User: How can an antibody grip a surface where greasy leucines sit right beside charged lysine and glutamate side chains? That is the problem at this largely helical site on a Nostocales chromosome segregation ATPase.

The target sequence is: MPPIQPVEPSLQPPVNGNWYLLSVRSKKRELFLKYLELAITQNNLRELILQVQIPQESVYEDIVLVNLSNFKTAYTFLQKVDCFQNIERKPLQSEQVTRMLASKQK

The starting Fv is: VH: EVQLQESGPSLVKPSQTLSLTCSVTGDSITSKFRSWIRKFPGNKLEYMGYINYSGSTNYHPSLKSRISITRDTSKNQYYLQLNSVTTEDTATYYCASGVLEVWGAGTTVTVSS VL: DIVLTQSPATLSVTPGDSVSLSCRASQSVEKAFHWYQQKSHESPRLLIKYASTLASGIPSRFSGSGSGTDFTLSINSVETEDFGMYFCQQFFSSSDTFGGGTKLEIK

Computed backbone of the complex, before any changes:
């Protein structure tokens, strides 16, 4: 597999999943991501939680984007991850994900 | 199997910049936090900083003015740059993945005239 | 920074002894806490993750307990391969820190 581009990504969607908007406790995004990574490895969830991405704009400071192969099953695990707050059941559109992840320096 | 390997110079002169590479195989470097840690003579470990999924970085406060962690996703590598080194930067440098679950073998860097 | 204080600094034991190593955090790190072993000339090896979960491939004679500020690594019946350095790590804050280490050595 070729490596992912070095510049802040235009997201390449994974093959088998949909993107969802996940919110975390205020100011706890980095801690949540550490807990999530441990949960994924501990419970072998890589086939369920396919990708994790972080929107760059400060308005999204408590938002994580997750690509899930099965929302209902993933939710069972995600709600147990410390600092988790909520996940929107309606998937995001590809264009919305691309816009949220765009890296733009001003 | 995920493997990490550090590479770079073993000797750096004071006031120069230390540059190290971590090559990752078996995993995409954007899938996890990618960290640099060092072990000083006397067995003290210092967490230097990380680059996260989005490419944002976080650095130990004592190093913030002189450290840079970057990546090249096309090469599946990430990098440590430490400016203005002194003999106190003599250490074994490790790259590590995630919440430090997988470590490289380490590379010893001596800072000496 | 969250300071992790490990004790004792050195622990001299005979194979077959059971031991406990302590790590105290200067403020609560909840369970965002790992234990590592480092043998001479090797990289650190994850032993216990999330304060109490045994890492893959680690013998069951190792166990971890605690949350918040007081953490313990226990080794039931030390084997000769267990001698080396042990480090605790917190990842609760954005500035991860390590304890000063405990050297486990043969008496």
């Amino acid at each position: 597999m070729p490596p992912i581009q070095p510049v802040e990504p235009s997201l390449q969607p994974p093959v088998n999943g949909n993107w969802y908007l996940l919110s975390v406790r205020s100011k706890k995004r980095e801690l949540f991501l550490k807990y999530l990574e441990l949960a994924i490895t501990q419970n072998n969830l890589r086939e369920l939680i396919l990708q994790v991405q972080i929107p760059q704009e400060s308005v999204y400071e408590d938002i994580v984007l997750v690509n899930l192969s099965n929302f209902k099953t993933a939710y069972t695990f995600l709600q147990k991850v410390d600092c988790f707050q909520n996940i929107e059941r309606k998937p995001l559109q590809s264009e919305q994900v691309t816009r949220m992840l765009a890296s733009k320096q001003k | 199997e995920v493997q990490l390997q550090e590479s770079g110079p073993s000797l750096v002169k004071p006031s120069q910049t230390l540059s190290l590479t971590c090559s990752v195989t078996g995993d995409s470097i954007t899938s996890k936090f990618r960290s640099w840690i060092r072990k000083f003579p006397g067995n003290k470990l210092e967490y230097m900083g990380y680059i996260n999924y989005s490419g944002s970085t976080n650095y130990h406060p004592s190093l913030k003015s002189r450290i840079s962690i970057t990546r090249d996703t096309s090469k599946n590598q990430y990098y440590l740059q430490l400016n203005s080194v002194t003999t106190e930067d003599t250490a074994t440098y490790y790259c590590a993945s995630g919440v430090l679950e997988v470590w490289g073998a380490g590379t010893t860097v001596t800072v000496s005239s | 920074d969250i300071v992790l204080t490990q004790s004792p600094a050195t622990l001299s034991v005979t194979p077959g002894d059971s031991v406990s190593l302590s790590c105290r955090a200067s403020q609560s790190v909840e369970k965002a806490f790992h234990w590592y072993q480092q043998k001479s000339h090797e990289s650190p090896r994850l032993l216990i993750k999330y304060a109490s979960t045994l890492a893959s491939g680690i013998p069951s004679r190792f166990s971890g307990s605690g949350s918040g500020t007081d953490f313990t690594l226990s080794i039931n019946s030390v084997e000769t391969e267990d001698f080396g350095m042990y480090f605790c790590q917190q990842f609760f804050s954005s500035s991860d820190t390590f304890g000063g280490g405990t050297k486990l050595e043969i008496k």

Model: It has to cover the nonpolar patches while leaving the charges a partner or access to water. All structures and binding changes here are computed predictions, not observations. Numbering is sequential along each chain. Antibody residues are marked heavy or light, and all others belong to the target. Each step builds on the reference, the best design so far.

User: What do heavy V99G and E101R do?

Model: Heavy V99 rests on target K34 and L38, while heavy E101 lies near the like-charged E37. The pair is inferior by the score and is dropped. No reliable pose emerges, but losing the valine's packing may outweigh any relief of repulsion.

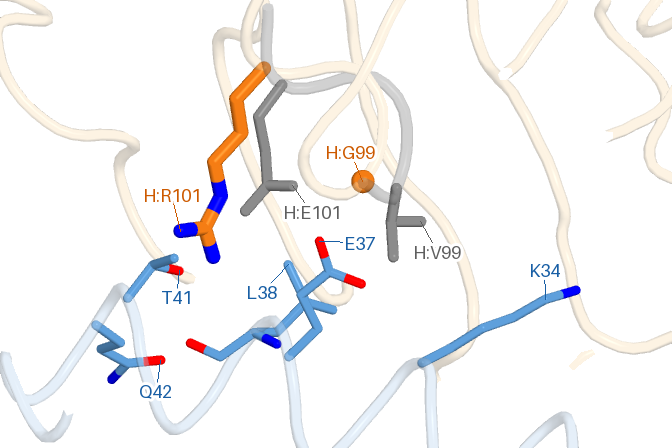
Heavy V99G and E101R are overlaid on the earlier pose, with old side chains gray, new ones orange, and target residues including K34, E37 and L38 blue. Here and below, any dashes link polar atoms that lie close in one sampled model; the text goes by what most predictions agree on, which may be fewer bonds.

User: And heavy T30S with K32L?

Model: Heavy T30 has no stable contact, and heavy K32 lies against target E37, close to the positive R46. This is a predicted gain and becomes the reference. The pose shifts: heavy L32 meets L33, E37 and V52, with a backbone hydrogen bond to E37. Heavy S30 grazes R46, and heavy S31 bonds to E37. Trading a repelled charge for nonpolar packing plausibly helps, though neither mutation is tested alone.

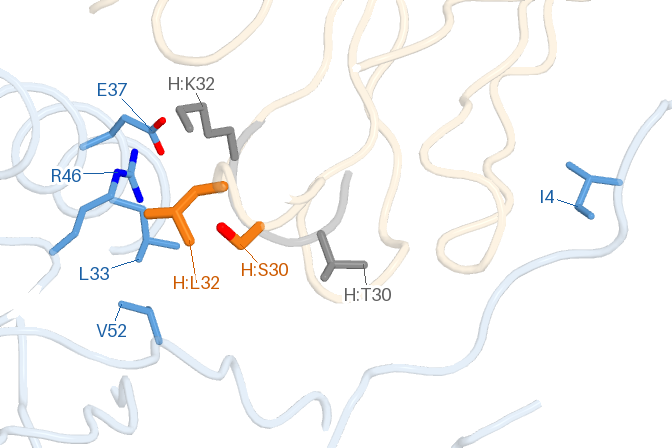
Heavy T30S and K32L appear with target L33, E37, R46 and V52.

User: What about heavy S31K?

Model: The serine hydrogen-bonds to target E37. Lysine is strongly disfavored by the calculation, so serine stays. The pose is uncertain; perhaps a long cation fits poorly with R46 nearby.

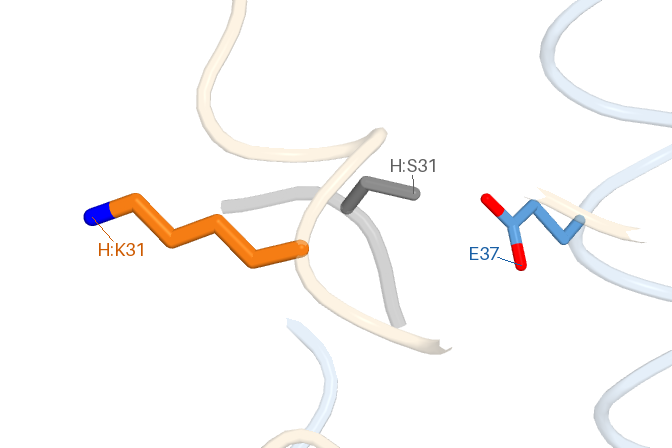
Heavy S31K is shown with target E37.

User: How do heavy F33E and light S94H fare?

Model: Heavy F33 covers target L33 and K34, while light S94 only brushes E30 and K34. The variant scores far below the reference and is discarded. It cannot be placed reliably. Putting a carboxylate against leucine is a likely cost, though the histidine may contribute.

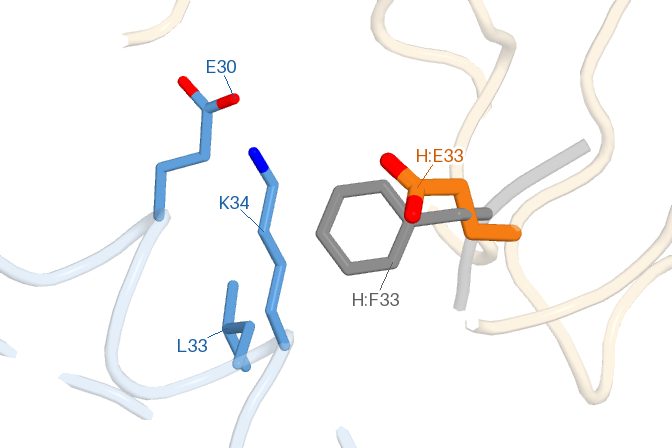
Heavy F33E is overlaid on the earlier pose beside target E30, L33 and K34.

User: What happens with heavy N52L, heavy Y53T and light F92E?

Model: Heavy N52 skims target I54, heavy Y53 leans on Q53, and light F92 covers L31. The result is a large predicted loss, and none is kept. With no dependable pose, I can only suspect the removal of two aromatic contacts.

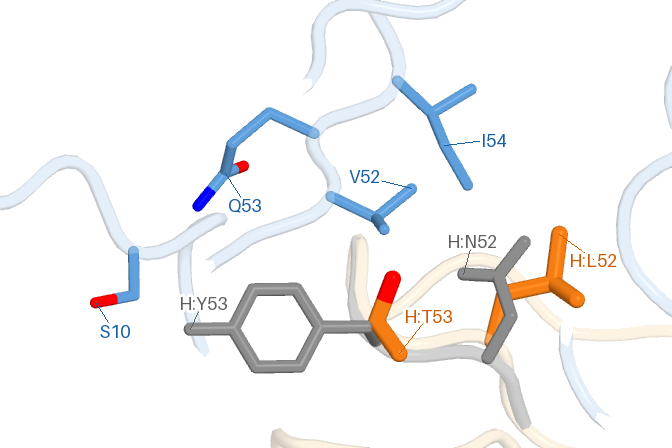
Heavy N52L and Y53T are overlaid on the earlier pose near target V52, Q53 and I54.

User: And heavy Y50F alone?

Model: The tyrosine both touches and hydrogen-bonds to target E30. Phenylalanine is expected to reduce affinity, so tyrosine stays. The ring still meets E30 but the bond is gone, suggesting that the hydroxyl matters.

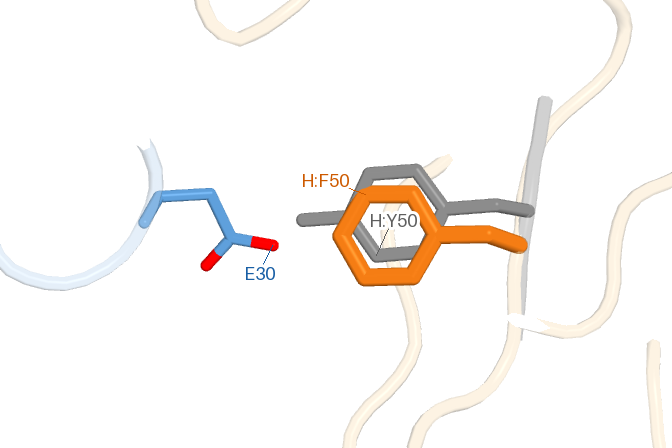
Heavy Y50F is drawn beside target E30.

User: What of heavy Y53F with S54V?

Model: Heavy Y53 contacts target Q53, and heavy S54 lightly touches I54 and Q56. The pair scores about level with the reference, which stands. Heavy F53 spreads over L33 and V52 through I54, while heavy V54 makes only glancing contact. Losses elsewhere, including heavy L32 against V52, may cancel the benefit.

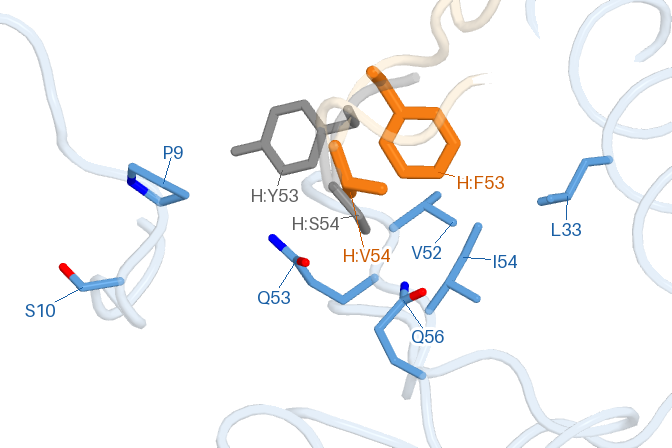
Heavy Y53F and S54V appear with target L33, V52, Q53, I54 and Q56.

User: What does heavy N52F do?

Model: The asparagine hardly reaches target I54. Phenylalanine is far superior by the score and enters the reference. Its ring lies against L33 and I54, probably burying a hydrophobic patch that the small amide leaves open. Heavy F33 also gains a backbone hydrogen bond to E37, while heavy S31 loses its bond there.

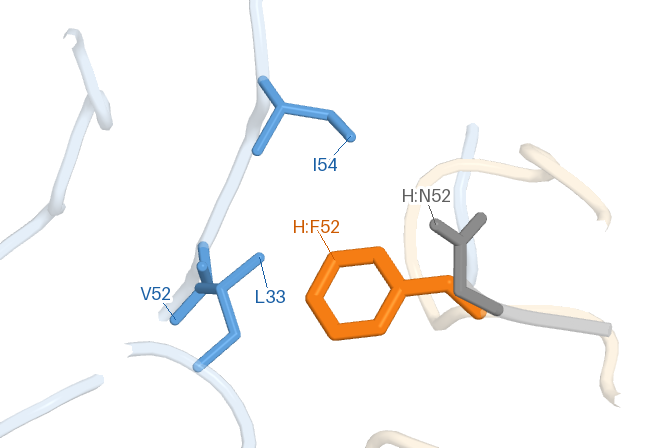
Heavy N52F is shown with target L33, V52 and I54.

User: How about heavy Y53H with light A32L?

Model: Heavy Y53 now sits on target Q51 and V52, and light A32 just reaches L31 and Y35. The calculation strongly disfavors this step, so both revert. Light L32 contacts L31, K34 and Y35, but heavy H53 merely skims the strand and heavy V99 loses K34. Either the smaller ring or crowding by leucine could be responsible.

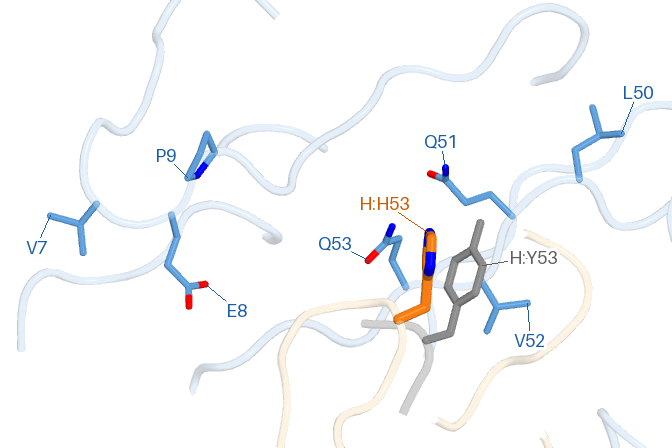
Heavy Y53H appears beside target Q51, V52 and Q53.

User: And heavy F52Y, N58A and E101L together?

Model: Heavy F52 covers target L33 and I54, and heavy N58 grazes E30. Heavy E101, although near E37, touches L38 and hydrogen-bonds to T41. A large predicted loss follows, leaving the reference unchanged. In a shifted pose, heavy Y52 keeps the ring's contacts and adds V52, while heavy A58 and L101 make no lasting contact. The missing T41 bond is one possible cause.

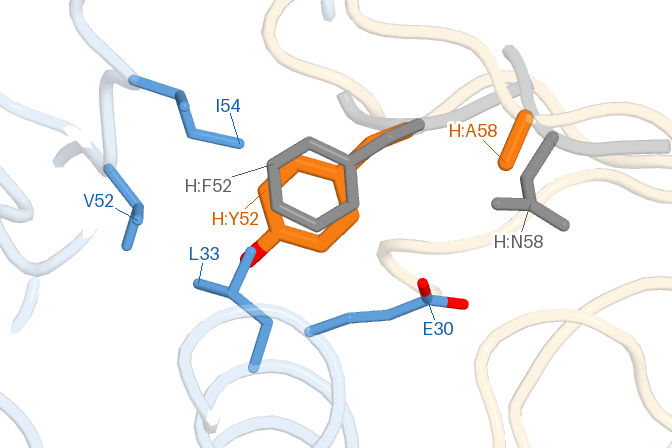
Heavy F52Y and N58A are shown with target E30, L33, V52 and I54.

User: What about heavy L32P?

Model: The leucine lies against target E37 and shares a backbone hydrogen bond with it. Proline scores far below it and is rejected. It still touches E37, but the bond disappears and the pose moves. Proline's rigid ring and lack of an amide hydrogen probably suit this loop poorly.

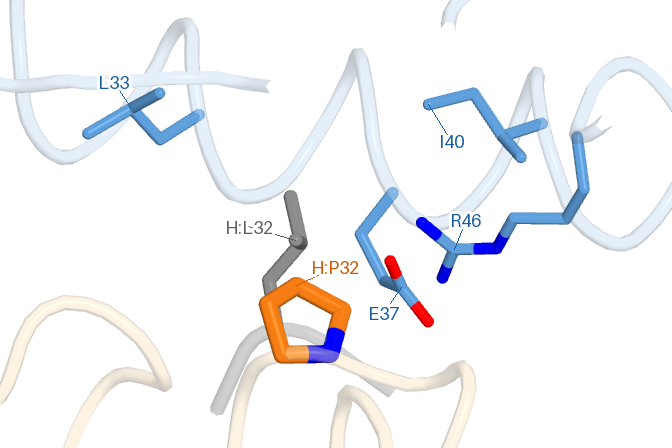
Heavy L32P appears with target L33, E37, I40 and R46.

User: And heavy I29T?

Model: The isoleucine rests against target R46. Threonine is expected to enhance affinity and is carried forward. It has no persistent target contact itself; heavy E101 gains packing against T41, while some other contacts lapse. These changes do not clearly explain the gain.

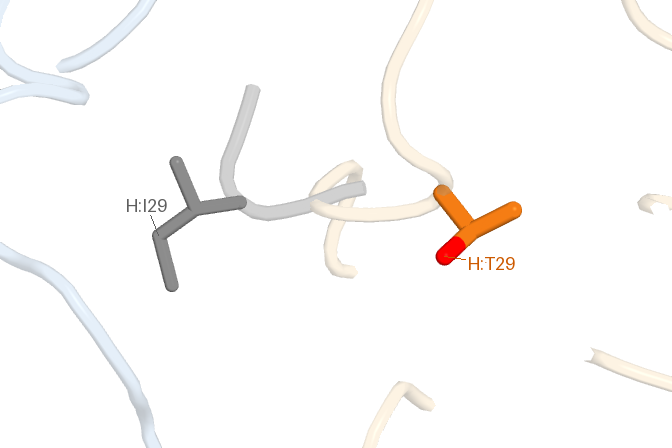
Heavy I29T is shown with the old binder overlaid on the new pose and no target residue close enough to draw.

User: What comes of light F91E?

Model: This ring spans target K34, Y35 and L38, with a backbone hydrogen bond to K34. Glutamate is far inferior by the score, so phenylalanine remains. No trustworthy pose results. A possible charge pair with K34 apparently cannot replace broad nonpolar contact.

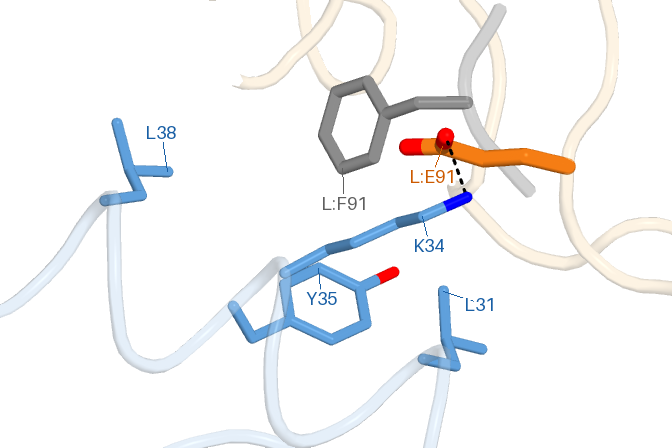
Light F91E is drawn with target L31, K34, Y35 and L38.

User: How do heavy Y50H, light H34D and light Y50R fare?

Model: Heavy Y50 bonds to and lies against target E30, light H34 touches L38, and light Y50 meets Y35 and bonds to D82. The combination is expected to reduce affinity greatly and is set aside. Heavy H50 keeps the bond but loses the packing, light D34 disengages, and light R50 reaches Y35, L38 and Q42. Heavy E101 also leaves L38, so disrupted packing there may contribute.

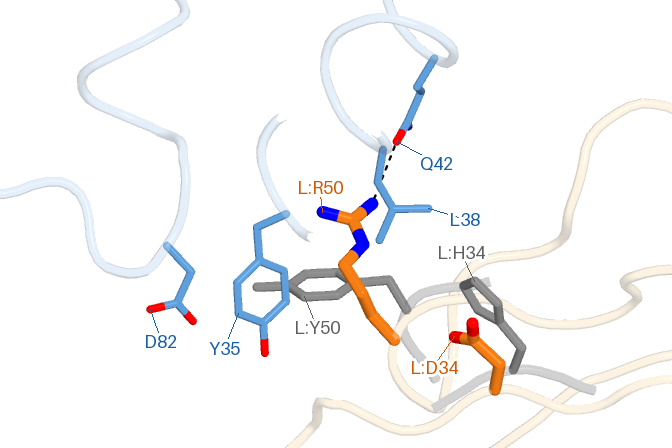
Light Y50R and H34D appear with target Y35, L38, Q42 and D82.

User: And heavy S30K, heavy S31Y and light Y50E?

Model: Heavy S30 now hydrogen-bonds to target R46, heavy S31 brushes E37 and R46, and light Y50 still engages Y35 and D82. The variant scores above the reference and replaces it. Heavy K30 and Y31 both settle on T41, light E50 lies along Y35 and L38, and heavy T29 gains a backbone bond to R46. Better coverage of T41 may help, but no single mutation can take the credit.

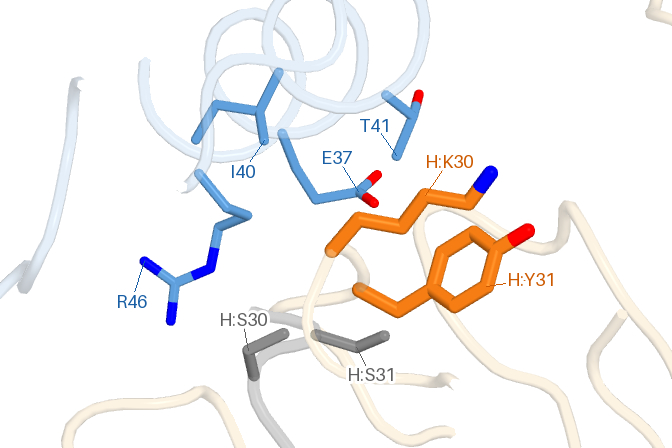
Heavy S30K and S31Y are shown near target E37, T41 and R46, with the old binder overlaid on the new pose.

User: Which design comes out best overall?

Model: That one, which scores far above the start and has a confidently predicted interface. It carries heavy I29T, T30K, S31Y, K32L and N52F, plus light Y50E.

Its sequence is: VH: EVQLQESGPSLVKPSQTLSLTCSVTGDSTKYLFRSWIRKFPGNKLEYMGYIFYSGSTNYHPSLKSRISITRDTSKNQYYLQLNSVTTEDTATYYCASGVLEVWGAGTTVTVSS VL: DIVLTQSPATLSVTPGDSVSLSCRASQSVEKAFHWYQQKSHESPRLLIKEASTLASGIPSRFSGSGSGTDFTLSINSVETEDFGMYFCQQFFSSSDTFGGGTKLEIK

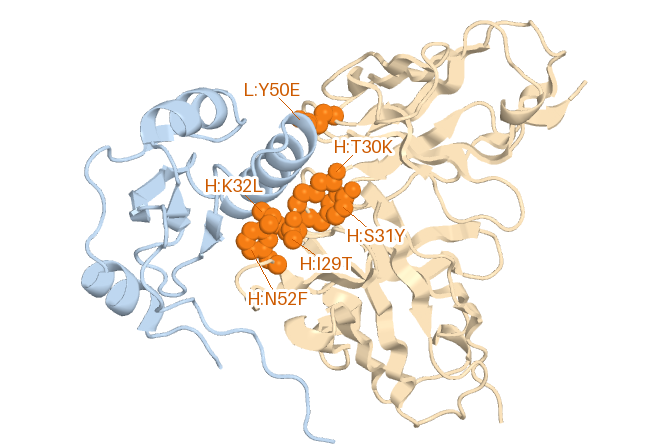
The final complex shows the target in pale blue and the binder in pale orange, with changed side chains as orange spheres.

User: So what does this target want from a binder?

Model: The predictions favor aromatic rings over its nonpolar patches. The clearest cases are heavy F52 on L33 and I54, and light F91 across K34, Y35 and L38. Heavy F33, Y53 and V99 and light H34 and F92 extend that cover, though their evidence comes from combined mutations.

Around this core, the favored design supplies polar partners: the heavy Y50 hydroxyl for target E30, light D96 for a salt bridge with K34, and heavy E101 for T41. The calculation also prefers threonine at heavy 29 and, within combinations, leucine at heavy 32 and larger side chains at heavy 30 and 31 that reach T41.

It disfavors proline at heavy 32, lysine at heavy 31, and glutamate in place of the ring at light 91, and probably at heavy 33. An opposite charge nearby is not enough reason to give up a well-packed side chain.